The target is a 2'-5' RNA ligase from Eubacteriales.

Target sequence: MRYVIVCVVKGEAGDFNNNLRKDILKRFNAKSSKLPAHFTIKAPFEYDGSIIDLENNLEEFCKREKGQSFRLSRCDHFDNRVIYMEVDMSKEGKMLHDRLIEEIDKSSYINFTKTDGKDKVFHVTLSSKKLSPIYEEVWNYVNQYEFDFKCKFDNITIYKWEENTWKTYREFLLSL

Starting minibinder sequence: MKLDLEKILEYVDEADIIEQFDFMLDEGYTDKEIVEQYVSDNGLLSKKEKEYIEEYGIDKEDFGYSVLYLYYNEFDN

In silico complex, binder last:
């Protein structure tokens, strides 16, 4: 069974990202993720056993931790391979994330690589698949939008890969 | 060390590989990082893929790069 752990970007910010990704598909024939607008906490992992220990740990984590702030106000890129909305994470949000990675690491079936831990660049992807040949067009297109969203790191959401899509497995809410 | 790509196709699920590798591209992974994540312990290898690798004594890294080649060149991308 395959799982991924994300923070879902909700509200107007999430709607903006979701709609812009649909618009990019229509204009440029560039597909995007089947997940809603999000930033990744733990990249997909495969495990056939029970994840109840992870679920219990996340439930207890969310009882003792509070949601934190981040801001989405500009696009950025990894070379010509990915265009994304930059996550301007609050200091408190970064610390929350790092404690969360430590909590997830308690599960023996979850491994972190260098690209999948505390040193990651937070981002909310707009385009990546087959982007390089059309990078300049897509970059110029998305940069015509001005936006400034104040967002909350207020959920830890596990998706499960089933029936060729990501389905919500469980959402854990951080109180504000 | 060239692996038999037609044999590998018997063990991989194209739709599954496309989604896994698409996700890692979204995260900004390089080709090397994609392969490392795919074949690592507790990574993204299916049971069927692990059995193939074990049965034929295949190098995990060579298998991973062969699947990445299929992803870029043969799969519906």

All structures and binding changes described here are a computational model's predictions, not experimental observations.

The first trial introduces E19D, D22R, E27P and N77S, which are predicted to lower binding sharply. In the parent sequence, meaning the best design so far, binder E19 and D22 form salt bridges with target K34 and K129, and binder E27 hydrogen-bonds to target T40. The variant cannot be placed reliably, but a reversed charge beside a lysine and a proline within helix 2 are plausible liabilities.

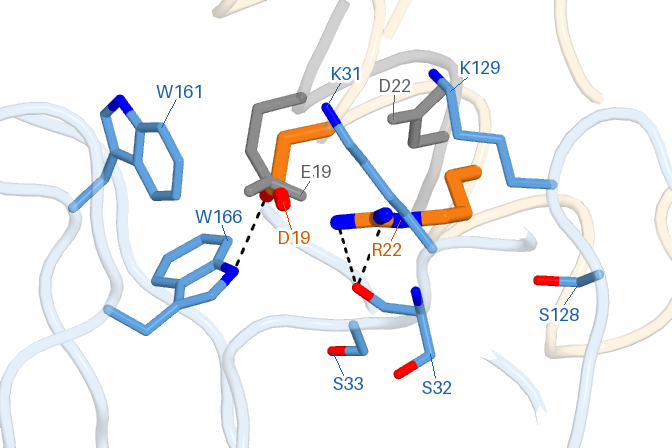
D22R and E19D near target K129, W161 and W166, with old side chains in gray, new ones in orange and target residues in blue. These views use one predicted model apiece and draw its polar contacts as dashes; some don't hold up in repeat predictions, and the text doesn't count them.

Given E19F and Q37N, the next variant is expected to bind about as well as the parent sequence. Binder F19 gives up the salt bridge to target K34 and lies against target R2, P44, W161 and W166, while binder N37 hydrogen-bonds to target T113. Gains and losses may cancel, and neither substitution is kept.

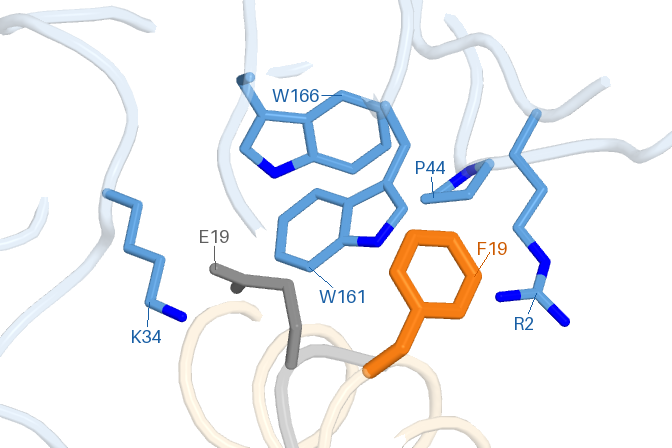
E19F with target R2, K34, P44, W161 and W166.

Per the model, combining F23P, L25F, E27S and L44R probably impairs recognition severely. Binder F23 originally nestles among target V4, L35, T40, A43 and P44, and binder L44 meets target R2, P44 and F45. No dependable complex emerges. Proline removes the aromatic ring and may distort the helix, while arginine brings charge to a largely nonpolar contact.

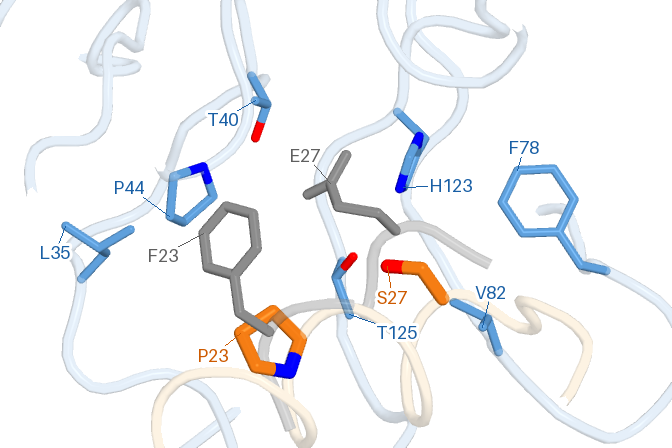
F23P and E27S, overlaid on the parent's pose, near target L35, T40, P44 and H123.

After E27R and E33D, the binder is predicted to show a large loss in affinity. The original glutamates touch target T40 and T115, respectively, and the new arrangement is uncertain. Reversing the charge at binder position 27 is the more drastic change, but this trial cannot separate the two.

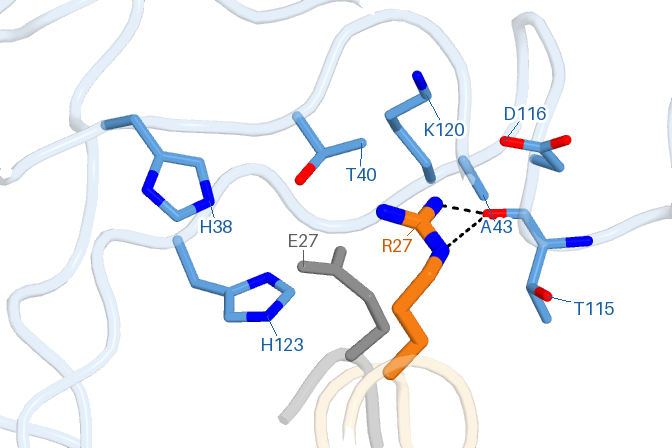
E27R among target H38, T40, T115 and H123.

Introducing D16Y, D22E, G28E and D41H is expected to lower binding. Tyrosine cannot reproduce the salt bridge from binder D16 to target R2, and replacing binder G28 may strain a loop whose backbone bonds to target R81. Both are inferences, since the model finds no trustworthy placement.

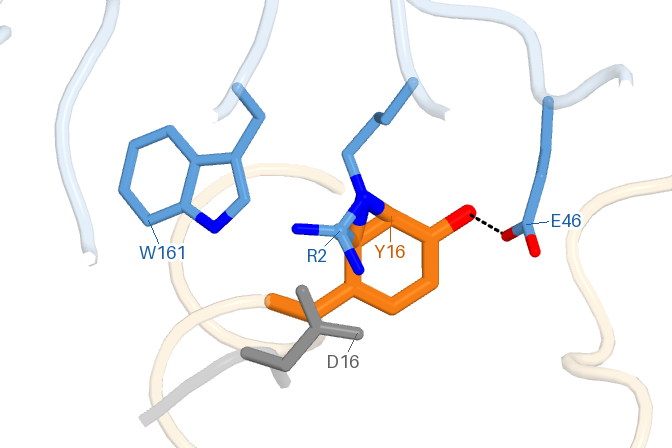
D16Y beside target R2, E46 and W161.

Given D26H, Y29Q, Y71D and N77K, predicted binding falls far short of the parent sequence. Binder D26 normally bonds to target S128, with backbone hydrogen bonds to target H123 and T125, while binder Y29 rests on target T115. Disturbing either could be costly, though the variant's contacts are unresolved.

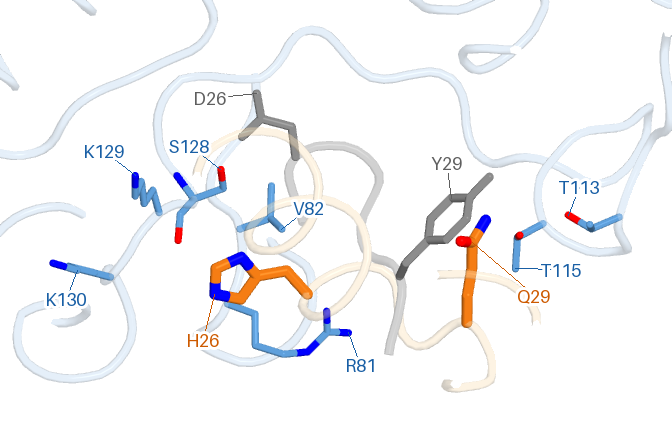
D26H and Y29Q, overlaid on the parent's pose, near target R81, T115 and S128.

Per the model, the set L25Y, D26E, Q37L and D41K probably leaves recognition intact. Binder Y25 reaches target R81, and binder E26 keeps the backbone bond to target H123 while lying against target T125 and S128. Binder K41 loses a backbone bond to target N111. Glutamate thus appears tolerated at position 26, but the parent sequence stays.

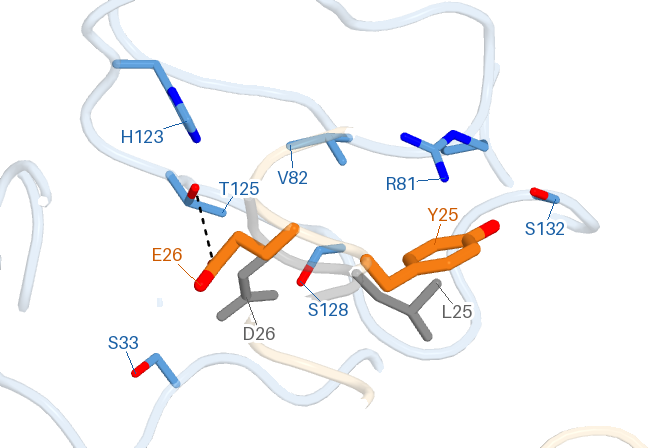
D26E and L25Y with target R81, H123, T125 and S128.

After D22L and N77F, modelled affinity is roughly level with the parent sequence. Binder L22 forfeits the salt bridge to target K129 but still touches that lysine, as does binder F77, which also meets target K31. Nonpolar contact along the lysine side chains may offset the lost charge pair. Neither substitution is retained.

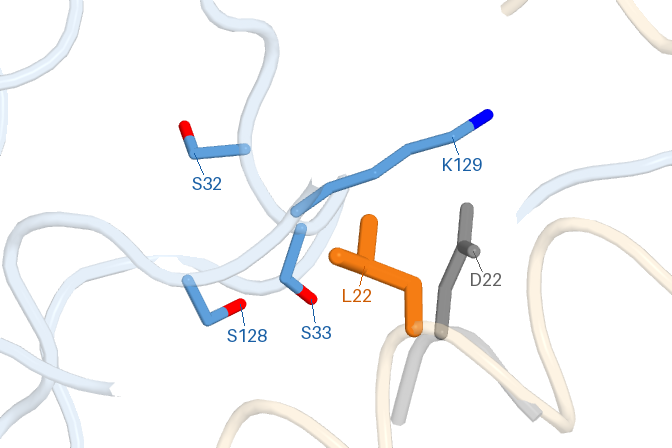
D22L near target S32, S33, S128 and K129.

Introducing D22R, D26I, E27A and G43Y is predicted to weaken binding greatly. This strips helix 2 of the acidic groups facing target K129, S128 and T40, and the binder has no well-defined placement. As in the first trial, binder R22 may repel target K129, although it is never tested alone.

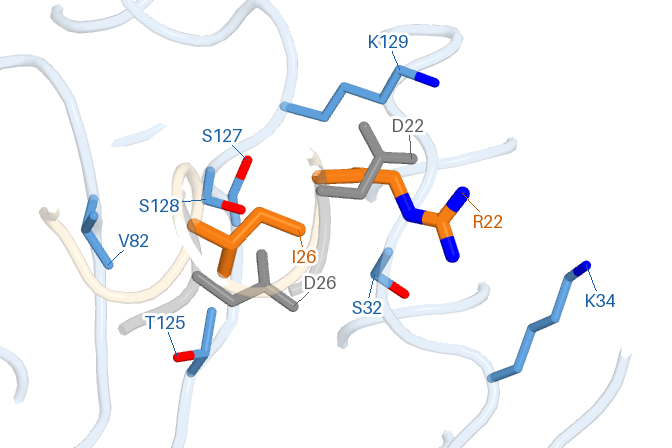
D26I and D22R, overlaid on the parent's pose, near target T125, S128 and K129.

Given E19K, D22N, F23D and E33A, the variant is expected to bind far less well than the parent sequence. Its position is again uncertain. Likely burdens are an aspartate in the nonpolar site that held binder F23, and a lysine where binder E19 paired with target K34.

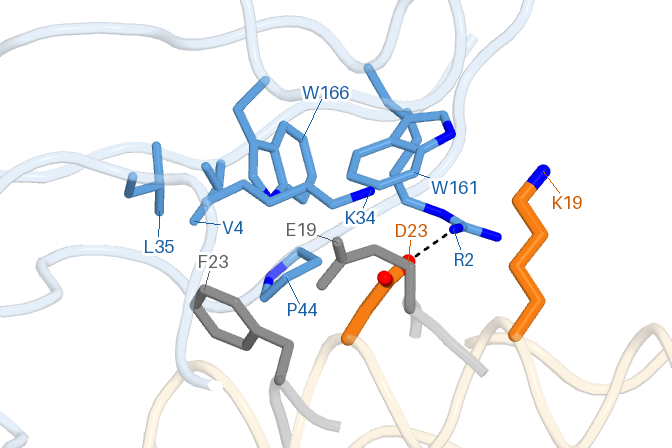
F23D and E19K with target V4, K34, L35, P44 and W161.

Per the model, pairing L25I with E27L probably enhances recognition greatly. Binder L25 only grazed target V82 and S128, whereas I25 leans on target R81. Binder L27 gives up glutamate's hydrogen bond to target T40 and fits against both T40 and A43, perhaps avoiding the cost of burying a charge. The binder also shifts, bringing its F23 against target W166 and breaking the backbone bonds from its G28 and Y29 to target R81. Neither substitution can take sole credit, and both enter the parent sequence.

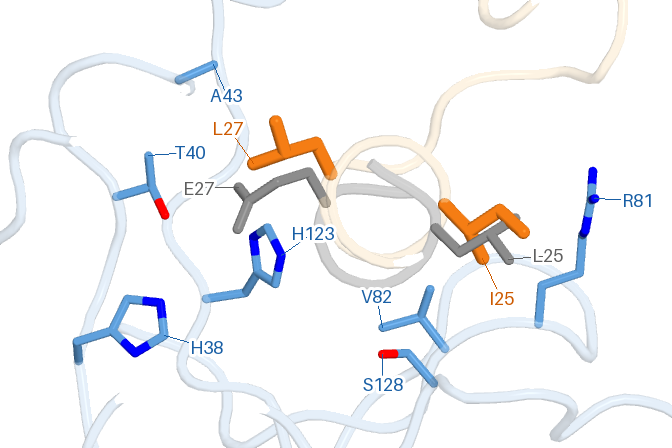
E27L and L25I with target T40, A43, R81 and V82.

After L27Q and I34M, the binder shows a predicted gain in affinity over this new parent sequence. Binder Q27 contacts target T115 instead of T40 and A43, and binder M34 just brushes target R81. Nearby, binder F23, Y29 and Q37 pick up contacts with target A43, K114 and T113, respectively. The benefit may lie in this wider adjustment, and position 27 evidently need not be hydrophobic. Both substitutions are carried forward.

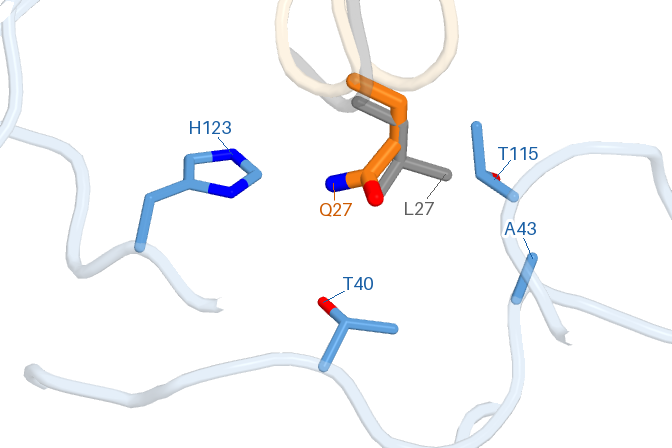
L27Q among target T40, A43, T115 and H123.

Introducing A15I, E19W, D31A and F75V is expected to lower binding steeply. Binder E19 now sits against target W161 and W166, hydrogen-bonding to the latter, whereas W19 turns to target R2 and P44. Target R81 loses its salt bridge with binder D31, along with its contacts to binder I25 and Y72. Either disruption could outweigh the new backbone bond from binder V75 to target K130.

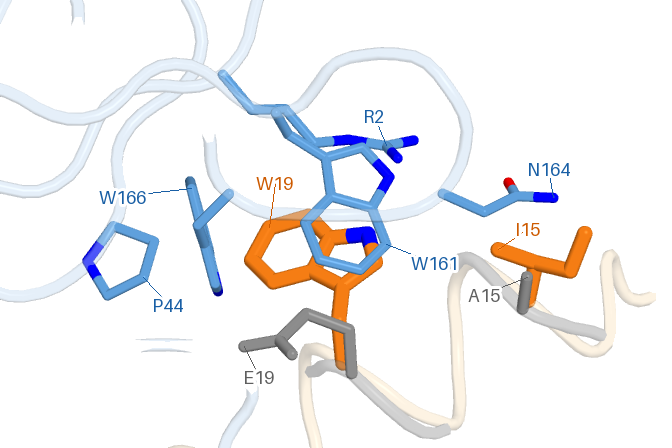
E19W and A15I with target R2, P44, W161, N164 and W166.

Given K2L, D26E, D41P and E74V, the variant is expected to surpass the parent sequence in binding. Of these binder positions, only 26 steadily touches the target. Glutamate preserves the bonds to target H123 and T125, and exchanges a hydrogen bond to target S128 for close packing. These contacts do not clearly explain the gain, and D26E earlier appeared in a neutral trial. All four substitutions join the parent sequence.

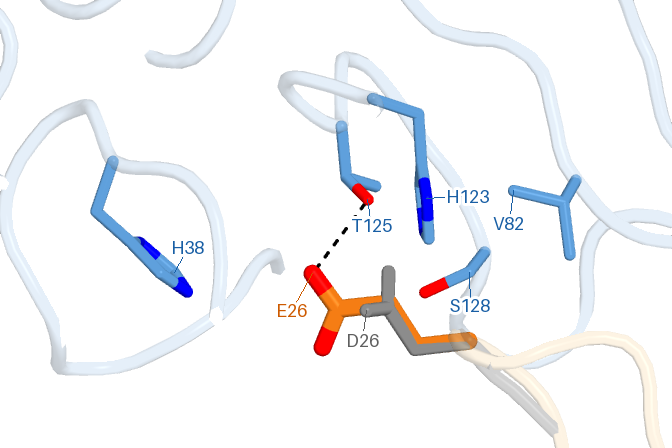
D26E beside target H123, T125 and S128.

Per the model, Y29M with D76L probably impairs recognition severely. Binder Y29 spans target K114 and T115, but methionine holds only T115, and binder E33 also stops packing against K114. Binder L76 adds a contact with target K130. The broad aromatic ring may help seat this loop in a way that a flexible chain cannot.

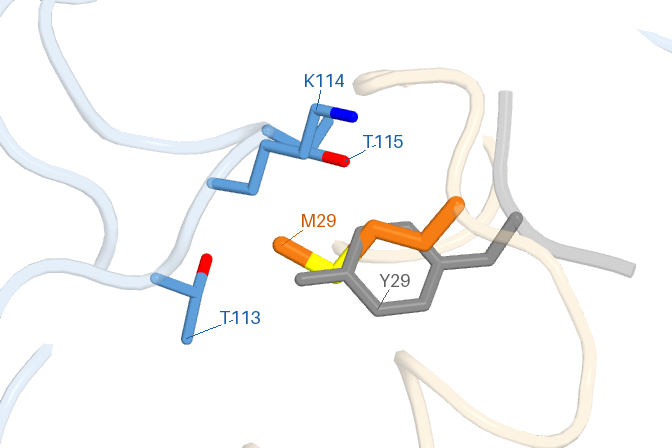
Y29M with target T113, K114 and T115.

After E26D, Q27E, G28P and E51K, computed affinity drops far below that of the parent sequence. Binder D26 gains hydrogen bonds to target H123 and S128, and binder E27 and P28 meet target T115 and F78, while binder I25 leaves target R81. The contacts alone explain little. Restoring a charge at position 27 or stiffening the glycine loop may be responsible.

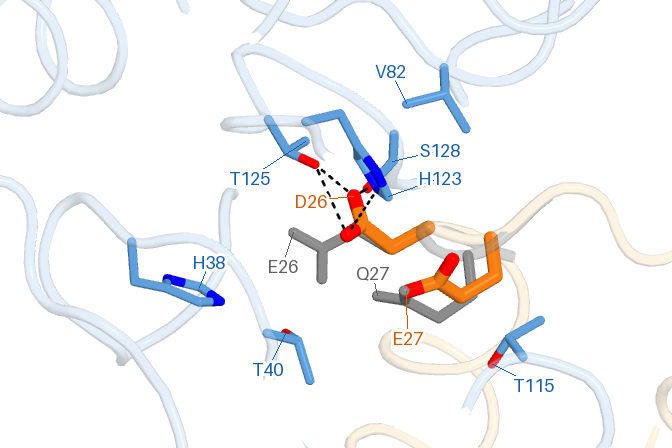
E26D and Q27E with target T40, T115, H123, T125 and S128.

Introducing Q20M and Q27S is predicted to reduce binding greatly. Both positions only skim the target, before and after. However, binder D16 trades its salt bridge with target R2 for hydrogen bonds, and binder Y29 loses target K114 and T115. Lightly touching residues may therefore matter through the way they position others.

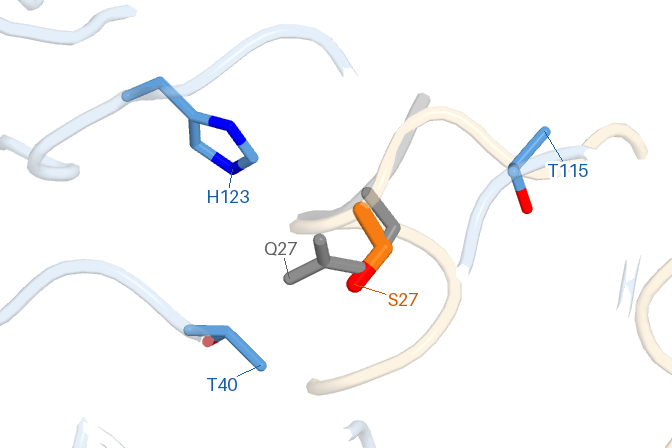
Q27S near target T40, T115 and H123.

Given Q27A and L44M, the variant is expected to fall short of the parent sequence in binding. Binder M44 touches the same target residues as leucine, namely R2, P44, F45 and E46, and binder A27 remains marginal at the interface. No lost interaction clearly accounts for the decline, so a subtler change in fit is possible.

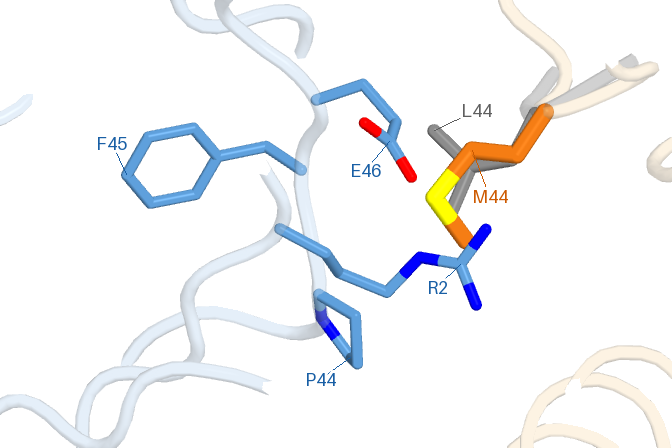
L44M with target R2, P44, F45 and E46.

The best design overall comes from the fourteenth trial and is predicted to bind far better than the start. It carries K2L, L25I, D26E, E27Q (by way of leucine), I34M, D41P and E74V.

Final sequence: MLLDLEKILEYVDEADIIEQFDFMIEQGYTDKEMVEQYVSPNGLLSKKEKEYIEEYGIDKEDFGYSVLYLYYNVFDN

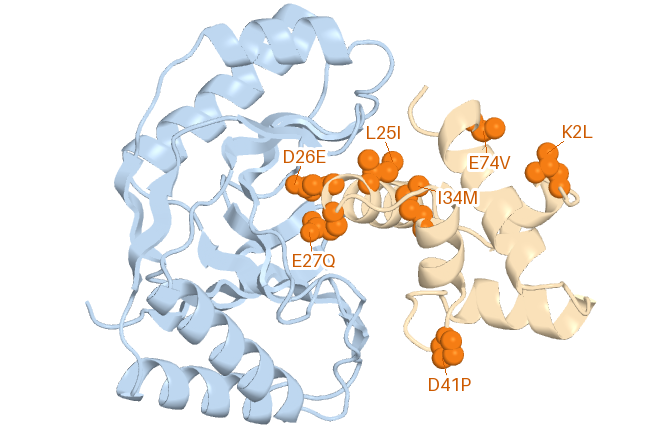
The final complex, with the target in pale blue, the binder in pale orange and side chains that differ from the start as orange spheres.

For this target, the predictions favor an interface built on binder helix 2. An aromatic F23 covers target T40, A43 and P44, an acidic residue at binder position 26 engages target H123, T125 and S128, and binder I25 rests against target R81. At binder position 27, the improved designs carry an uncharged, medium-sized side chain, leucine or glutamine, although neither is tested alone.

Around this core, the model favors an aromatic Y29 against target K114 and T115, and a hydrophobic L44 against target P44 and F45. Acidic binder residues D16, D22, D31 and E33 pair with target R2, K129, R81 and K114, respectively, while binder E19 meets target W161 and W166. There is some latitude, since variants of the starting design with F19 or L22 hold their predicted binding.

The predictions argue against proline in helix 2, charge at binder positions 23 or 44, small or charged residues at 27, loss of the ring at 29, and positive residues at 19 or 22. These cautions are inferred from combined substitutions, so each is less certain than the outcome of the variant as a whole.